# Reading a minibinder's interface with a ubiquitin-like domain

Let's begin with the surface that the binder covered. Our target was a ubiquitin-like domain-containing protein from Rotaria, and the site took in two β-strands, the loops that follow them and parts of the nearby helices. It offered exposed backbone for hydrogen bonding, along with a mix of hydrophobic and polar side chains.

Here is the target: MVIVNELIQLIIRTTNNKYADFSIEISASLTVYDLKQKITLNHPNKPNPQNQHLIYLGKLLIDKNILNEIFNKVK

And here is the starting minibinder, 75 residues long: MSKRYKIKVLLHEEDGDDYSYIIKKTKKGEEYAIVFRVENNEISYFDEEGEPVTLPIEEGIKKIIEFLKKIEEEQ

Here is the predicted structure of the unmutated complex.
């Protein structure tokens, strides 16, 4: 078992024209759903996770997937 | 570099966003999303790195179709 203390810094780019990009720092051991919850807390619009579509490299991110698993595949 | 690694994630909100989206599901169950908007005979979308692109509608549609075909071929 590896306890990941590694924090990753994400730039969240909203397609909504009213809001600029913002940064989220989050543990790589957490899930996409956890990321959506953190986005809710940090975004002025407070979007509920079920209303969030997160897209990375063209792919829709799936709530149950671990962030390290997704971003560790960056080429 | 490690915690300053810039990973861009696109956020599309279901409610209140000016952009439309299309989801393409692969045979393996992966879901790819294209977020786009058409106005004034132009198409605006976000590329794989999350950067906004605006092109004449014919050219932009061609680029999107090429992307969708690439996904099908790679499976």
């Amino acid at each position: 078992m590896v306890i990941v203390n590694e924090l990753i810094q994400l730039i969240i780019r909203t397609t909504n024209n009213k809001y600029a990009d913002f940064s989220i720092e989050i543990s790589a051991s957490l899930t996409v759903y956890d990321l959506k919850q953190k986005i809710t807390l940090n975004h002025p619009n407070k979007p509920n996770p079920q209303n969030q579509h997160l897209i990375y490299l063209g792919k829709l991110l799936i709530d149950k997937n671990i962030l390290n698993e997704i971003f560790n595949k960056v080429k | 570099m490690s915690k300053r690694y810039k990973i861009k994630v696109l956020l599309h909100e279901e409610d209140g966003d000016d952009y439309s989206y299309i989801i393409k599901k692969t045979k393996k169950g992966e879901e790819y999303a294209i977020v786009f908007r058409v106005e004034n005979n132009e198409i605006s979308y976000f590329d794989e790195e999350g950067e906004p692109v605006t092109l004449p509608i014919e050219e932009g549609i061609k680029k999107i179709i090429e992307f969708l075909k690439k996904i099908e071929e790679e499976q």

The binder's first strand paired with both target strands, around I11 and R13 on one side and H53 and I55 on the other. Its third strand met the target loop carrying G58 and L60.

All the structures and binding effects here came from computation, and none was measured. At each step, a script made a mutation in the best design so far, which I'll call the template.

## 1. G50A

G50A is worth a look, because it improved predicted binding. Like the glycine, this alanine in the binder's fifth strand hydrogen-bonded through its backbone to target R13. Elsewhere, binder K6 gained contact with target I11, and binder L11 lost a backbone hydrogen bond to target T15. Those contacts don't clearly explain the gain, though alanine may have steadied a flexible backbone. This variant became the template.

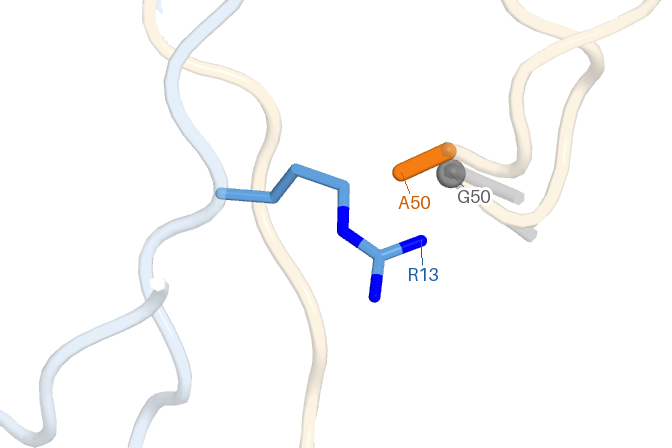
G50A beside target R13, with the old side chain in gray, the new one in orange and the target in blue. In every panel, a dashed line is a polar contact in that particular model; the description keeps to bonds found in a majority of the models.

## 2. S2N

So here's the deal with the S2N variant: it was predicted to bind about as well as the template. Neither serine nor asparagine made lasting contact with the target from this binder loop. Binder Y32 picked up a contact with target G58, to no evident benefit, and the template stayed.

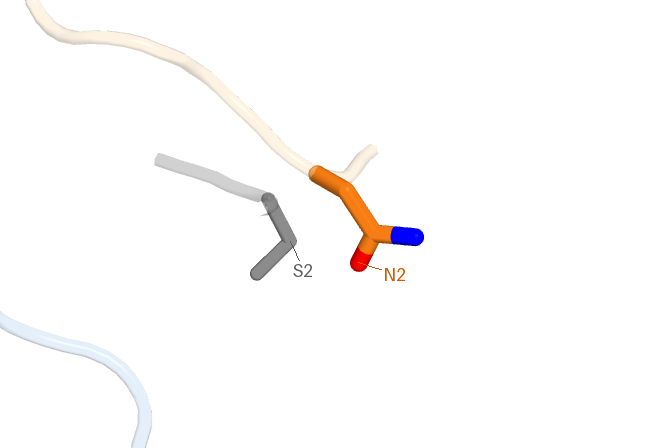
S2N, with no target residue near enough to draw.

## 3. L10E

The binder with L10E was a far weaker predicted hit than the template. On the first strand, leucine had rested against target R13, T15 and I55. Glutamate kept only the packing and backbone pairing with I55, and formed no salt bridge with R13. Other contacts came and went, but the likely cost was putting a charge where a hydrophobic side chain had fitted.

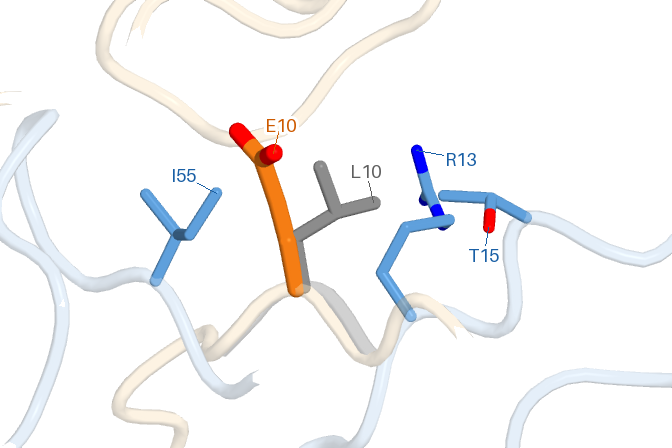
L10E among target R13, T15 and I55.

## 4. E31P

The outcome of E31P was a gain in predicted binding. On the binder's third strand, proline kept glutamate's packing and backbone hydrogen bond with target L60, and also reached target I62. Binder Y32 gained contact with target G58, while binder I7 lost its pairing with target Q9.

Proline often disrupts strands, but its carbonyl can still accept a hydrogen bond, and here its ring probably added useful packing and rigidity. The template now carried G50A+E31P.

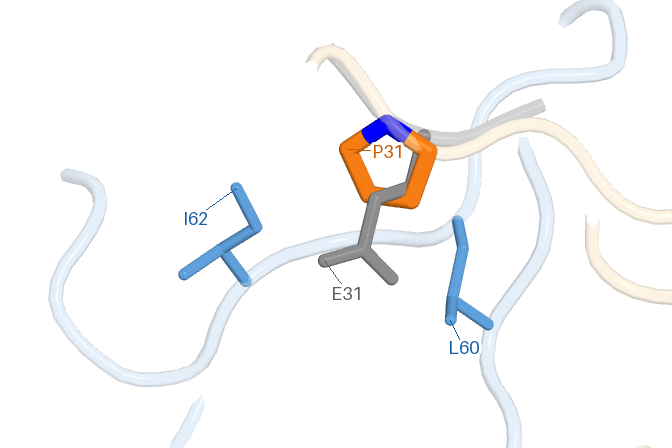
E31P next to target L60 and I62.

## 5. H12F

Relative to the template, H12F was expected to bind worse. This first-strand histidine had touched target T15 and H53 and hydrogen-bonded to H53 through its side chain. Phenylalanine kept the packing and backbone pairing with H53 but lost the rest, and binder Y21 also came away from H53. The histidine's polar ring apparently mattered, and it stayed.

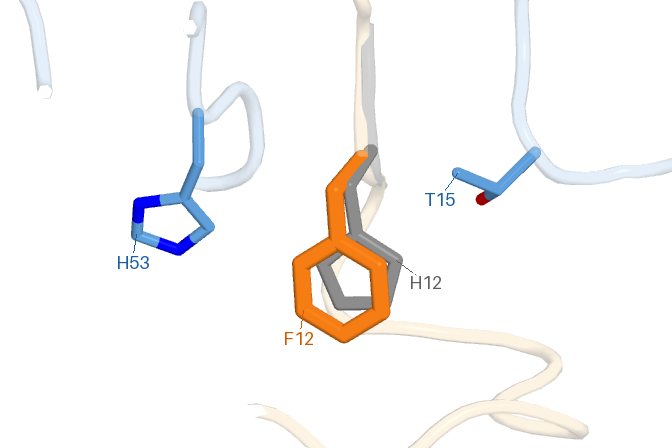
H12F with target T15 and H53.

## 6. A50S

In the A50S variant, the modelled interaction with the target was preserved. Serine made the same backbone hydrogen bond to target R13 as alanine, and its hydroxyl found no new target partner. Either small side chain seemed acceptable, and the template kept alanine.

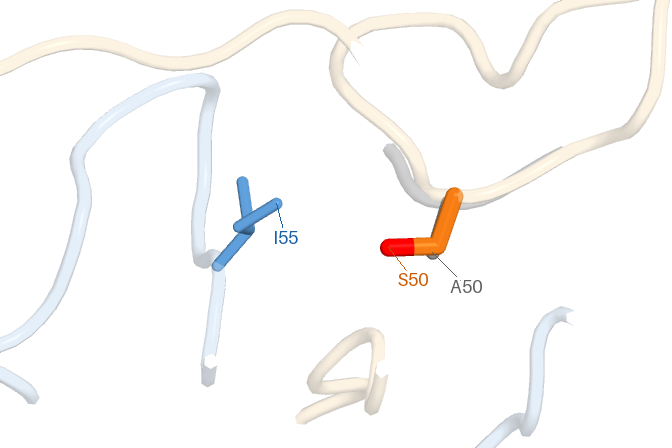
A50S near target I55.

## 7. A50E

A50E deserves a look, because it impaired predicted binding. Glutamate retained the bond to target R13 and added one to the backbone of target L57. However, binder E48 lost its contact with L57, and binder H12 lost its contact with target T15. A longer, charged side chain may have disturbed more than its new bond repaid, and it was not kept.

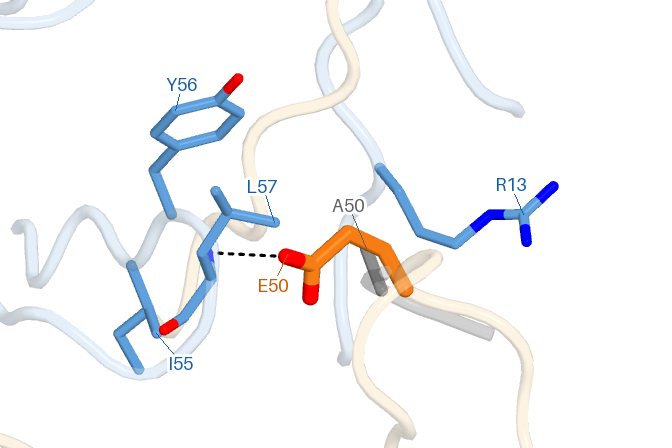
A50E with target R13, I55, Y56 and L57.

## 8. I23P

Here's the deal with I23P: it was predicted to bind far worse. Isoleucine in the binder's second strand had leaned on target L60, and with proline the binder could not be placed reliably on the target. Proline lacks a backbone NH, so it may have broken the binder's own sheet here. The template was unchanged.

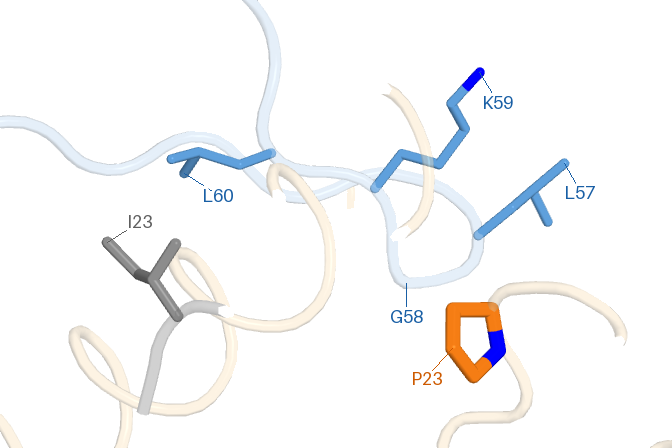
I23P laid onto the earlier design's pose, beside target L57, G58, K59 and L60.

## 9. A33N

The binder with A33N came out as a weaker predicted hit than the template. On the third strand, asparagine preserved alanine's packing against target I55 and L60 and its pairing with G58, and added a hydrogen bond to target H53. Despite some gains elsewhere, binder H12 stopped packing against H53, and binder Y32 left target G58 and K59. The larger, polar side chain plausibly crowded a snug spot, and alanine stayed.

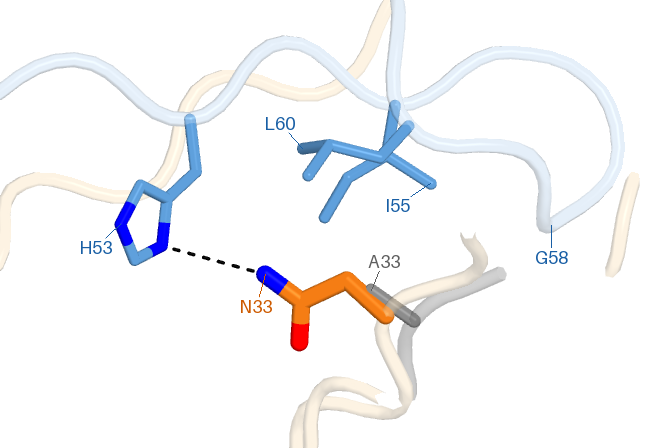
A33N among target H53, I55, G58 and L60.

## 10. V9E

The outcome of V9E was a large loss of predicted binding. This first-strand valine had paired with target I11 and R13 while tucking its side chain against target L54 and F71. The variant gave no trustworthy bound structure, so there were no new contacts to read. Burying a charge in that hydrophobic patch was probably too costly, and valine remained.

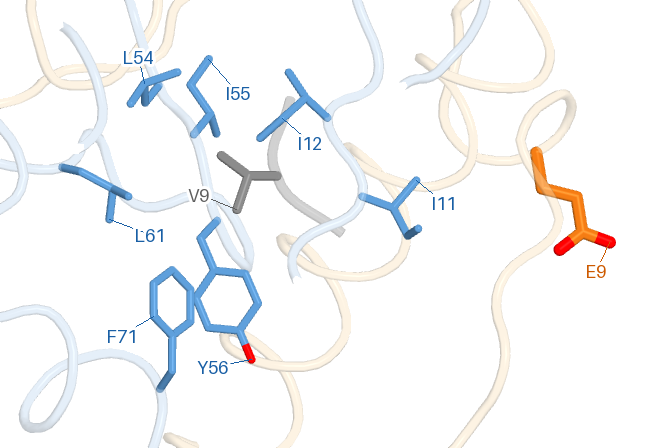
V9E laid onto the earlier design's pose, with target residues including I11, L54 and F71.

## 11. K8V

Relative to the template, K8V was computed to bind far worse. The first-strand lysine had touched target I11 and sat near the like charge of target R13, so you might have expected its removal to help.

But valine paired with target I11 and R13 and contacted target L10, L54, Y56 and F71, taking on roles that had belonged to binder I7 and V9. Binder H12 also lost its side-chain bond to target H53. This suggests that the strand slipped out of register. The template kept lysine.

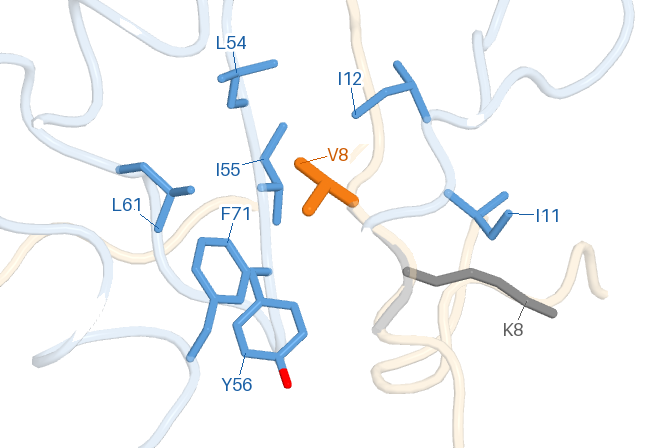
K8V with target residues including I11, L54, Y56 and F71.

## 12. E51R

In the E51R variant, the predicted interaction held about steady. Glutamate on the binder's fifth strand had formed a salt bridge with target R13, whereas arginine only grazed that residue. Binder I7 gained backbone pairing with target Q9. The salt bridge apparently contributed little overall, and the template stood.

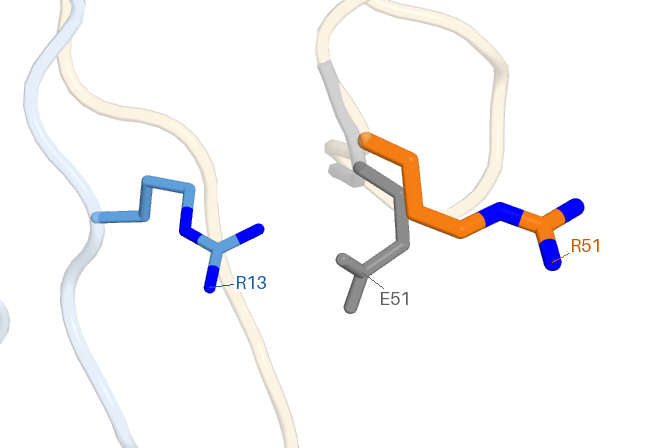
E51R beside target R13.

## 13. L10Y

L10Y is worth a look, because it sharply impaired predicted binding. Tyrosine maintained the first strand's contacts with target R13 and I55, including the backbone pairing, but neither it nor binder H12 still packed against target T15. The bulky ring seemingly could not fit the space as leucine had, and the mutation was dropped.

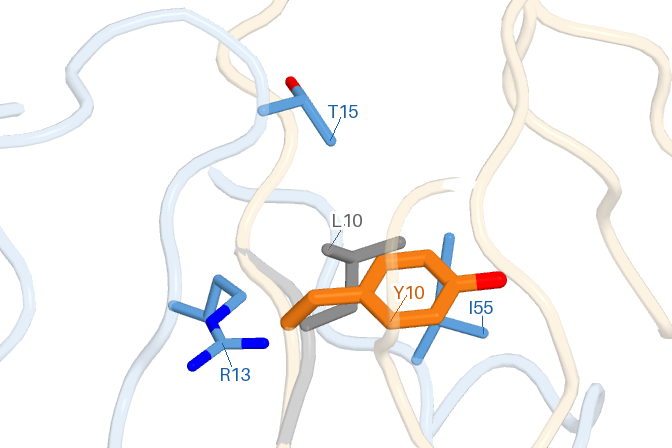
L10Y among target R13, T15 and I55.

## 14. L11Y

So here's the deal with L11Y: its modelled binding was far worse. Leucine on the first strand had nestled against target I12, Q52 and L54 and paired with the backbone of R13 and T15. Tyrosine instead lay against target T14, H43, P47 and Q52, hydrogen-bonding to H43, and that backbone pairing vanished. The ring was probably too large for the original site, and leucine stayed.

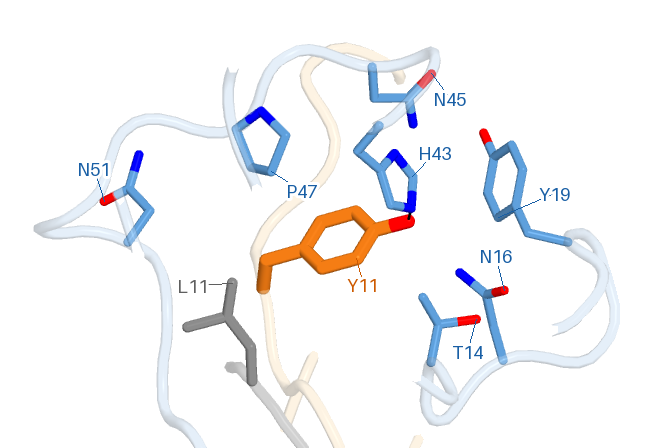
L11Y, with the old binder laid onto the new pose, near target residues including T14, H43 and P47.

## 15. Y5V

The binder with Y5V was a predicted hit comparable to the template. This loop tyrosine had only brushed target Q9, and valine made no persistent contact. There was apparently little to lose here, and the template did not change.

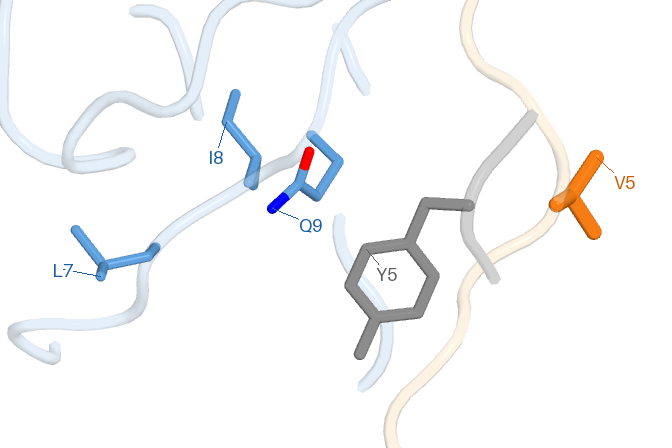
Y5V near target L7, I8 and Q9.

## 16. H12L

The outcome of H12L was a loss of computed binding. Leucine preserved the packing against target T15 and H53 and the backbone pairing, but could not make histidine's side-chain bond to H53. Binder G16 and D17 also lost hydrogen bonds to target N16. Phenylalanine had given up the same bond to H53, which points to it as a shared cause. Histidine was retained.

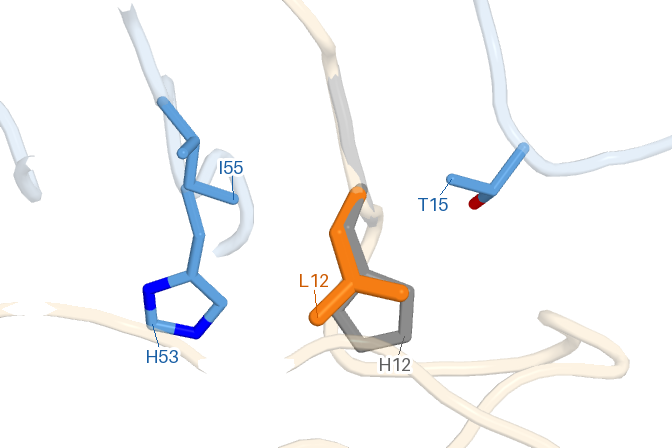
H12L with target T15, H53 and I55.

## 17. L10F

Relative to the template, L10F was expected to bind far worse, and it was set aside. Phenylalanine held on to target T15 and I55 but lost R13. Binder D17 stopped packing against target N16, although binder I7 gained pairing with target Q9. With glutamate and tyrosine also faring badly, this position seemed to need leucine's size and shape as well as its hydrophobicity.

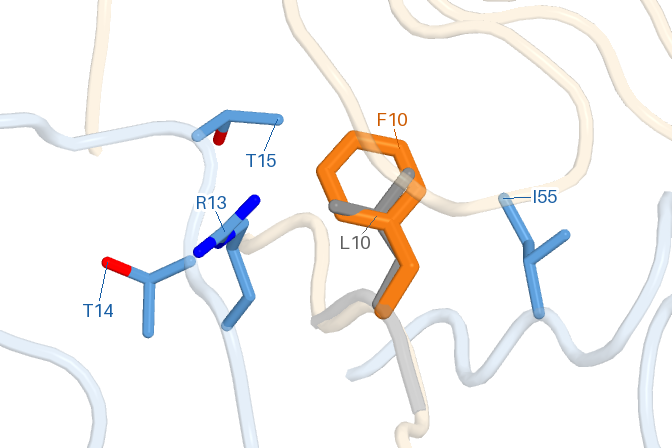
L10F among target R13, T14, T15 and I55.

## 18. E51N

In the E51N variant, the computed interaction was preserved. Asparagine replaced the salt bridge to target R13 with a hydrogen bond. Negative, positive and neutral side chains had now performed alike, suggesting that charge mattered little at this binder position. The template kept glutamate.

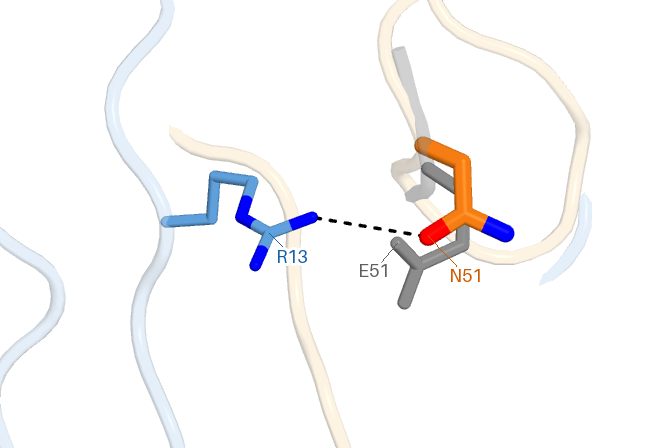
E51N beside target R13.

## 19. P31V

P31V merits a look, because it weakened predicted binding. Valine kept the packing and backbone bond with target L60 but lost I62, and binder Y32 lost contact with target G58. Those were the contacts that had arrived with proline, so its ring shape probably offered something that hydrophobicity alone did not. Proline stayed.

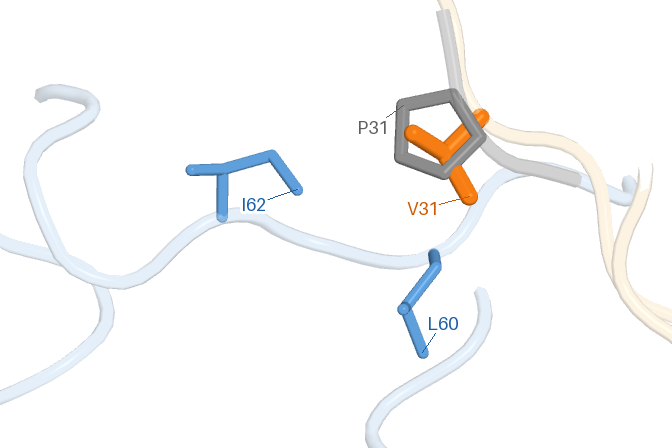
P31V next to target L60 and I62.

## What this target wants from a binder

The best design overall carried G50A+E31P. It was predicted to bind far better than the starting design, with a confidently modelled interface.

Here is its sequence: MSKRYKIKVLLHEEDGDDYSYIIKKTKKGEPYAIVFRVENNEISYFDEEAEPVTLPIEEGIKKIIEFLKKIEEEQ

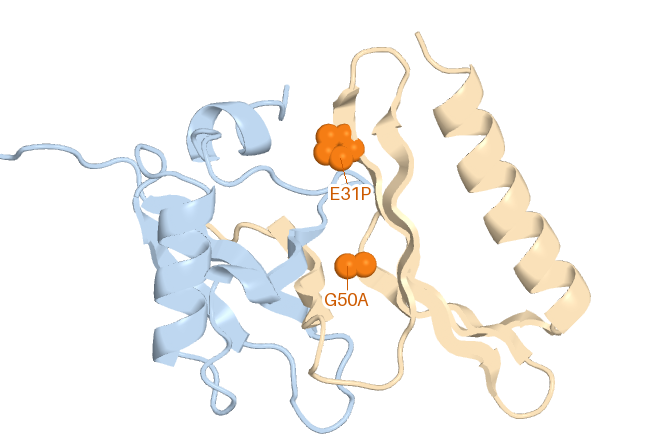
The whole final complex, with the target in pale blue, the binder in pale orange and the side chains changed by G50A+E31P as orange spheres.

So what should you take away? The predictions favored a binder whose first strand paired, in register, with both target strands. Along it they preferred aliphatic side chains of moderate size: V9 against target L54 and F71, L10 against target R13, T15 and I55, and L11 against target I12, Q52 and L54. Binder H12 did better than nonpolar replacements, probably through its hydrogen bond to target H53, and binder K8 may have helped to set the register.

Facing the target loop around L60, the predictions favored isoleucine at binder position 23, proline at 31 and a small alanine at 33. Binder position 50 did best with alanine or serine, while positions 2, 5 and 51 tolerated the substitutions tried.

What they disfavored in the binder was glutamate at 9, 10 or 50, aromatic rings at 10, tyrosine at 11, valine at 8 or 31, asparagine at 33 and proline at 23. A new hydrogen bond did not raise predicted binding when it came at the expense of existing packing or strand pairing.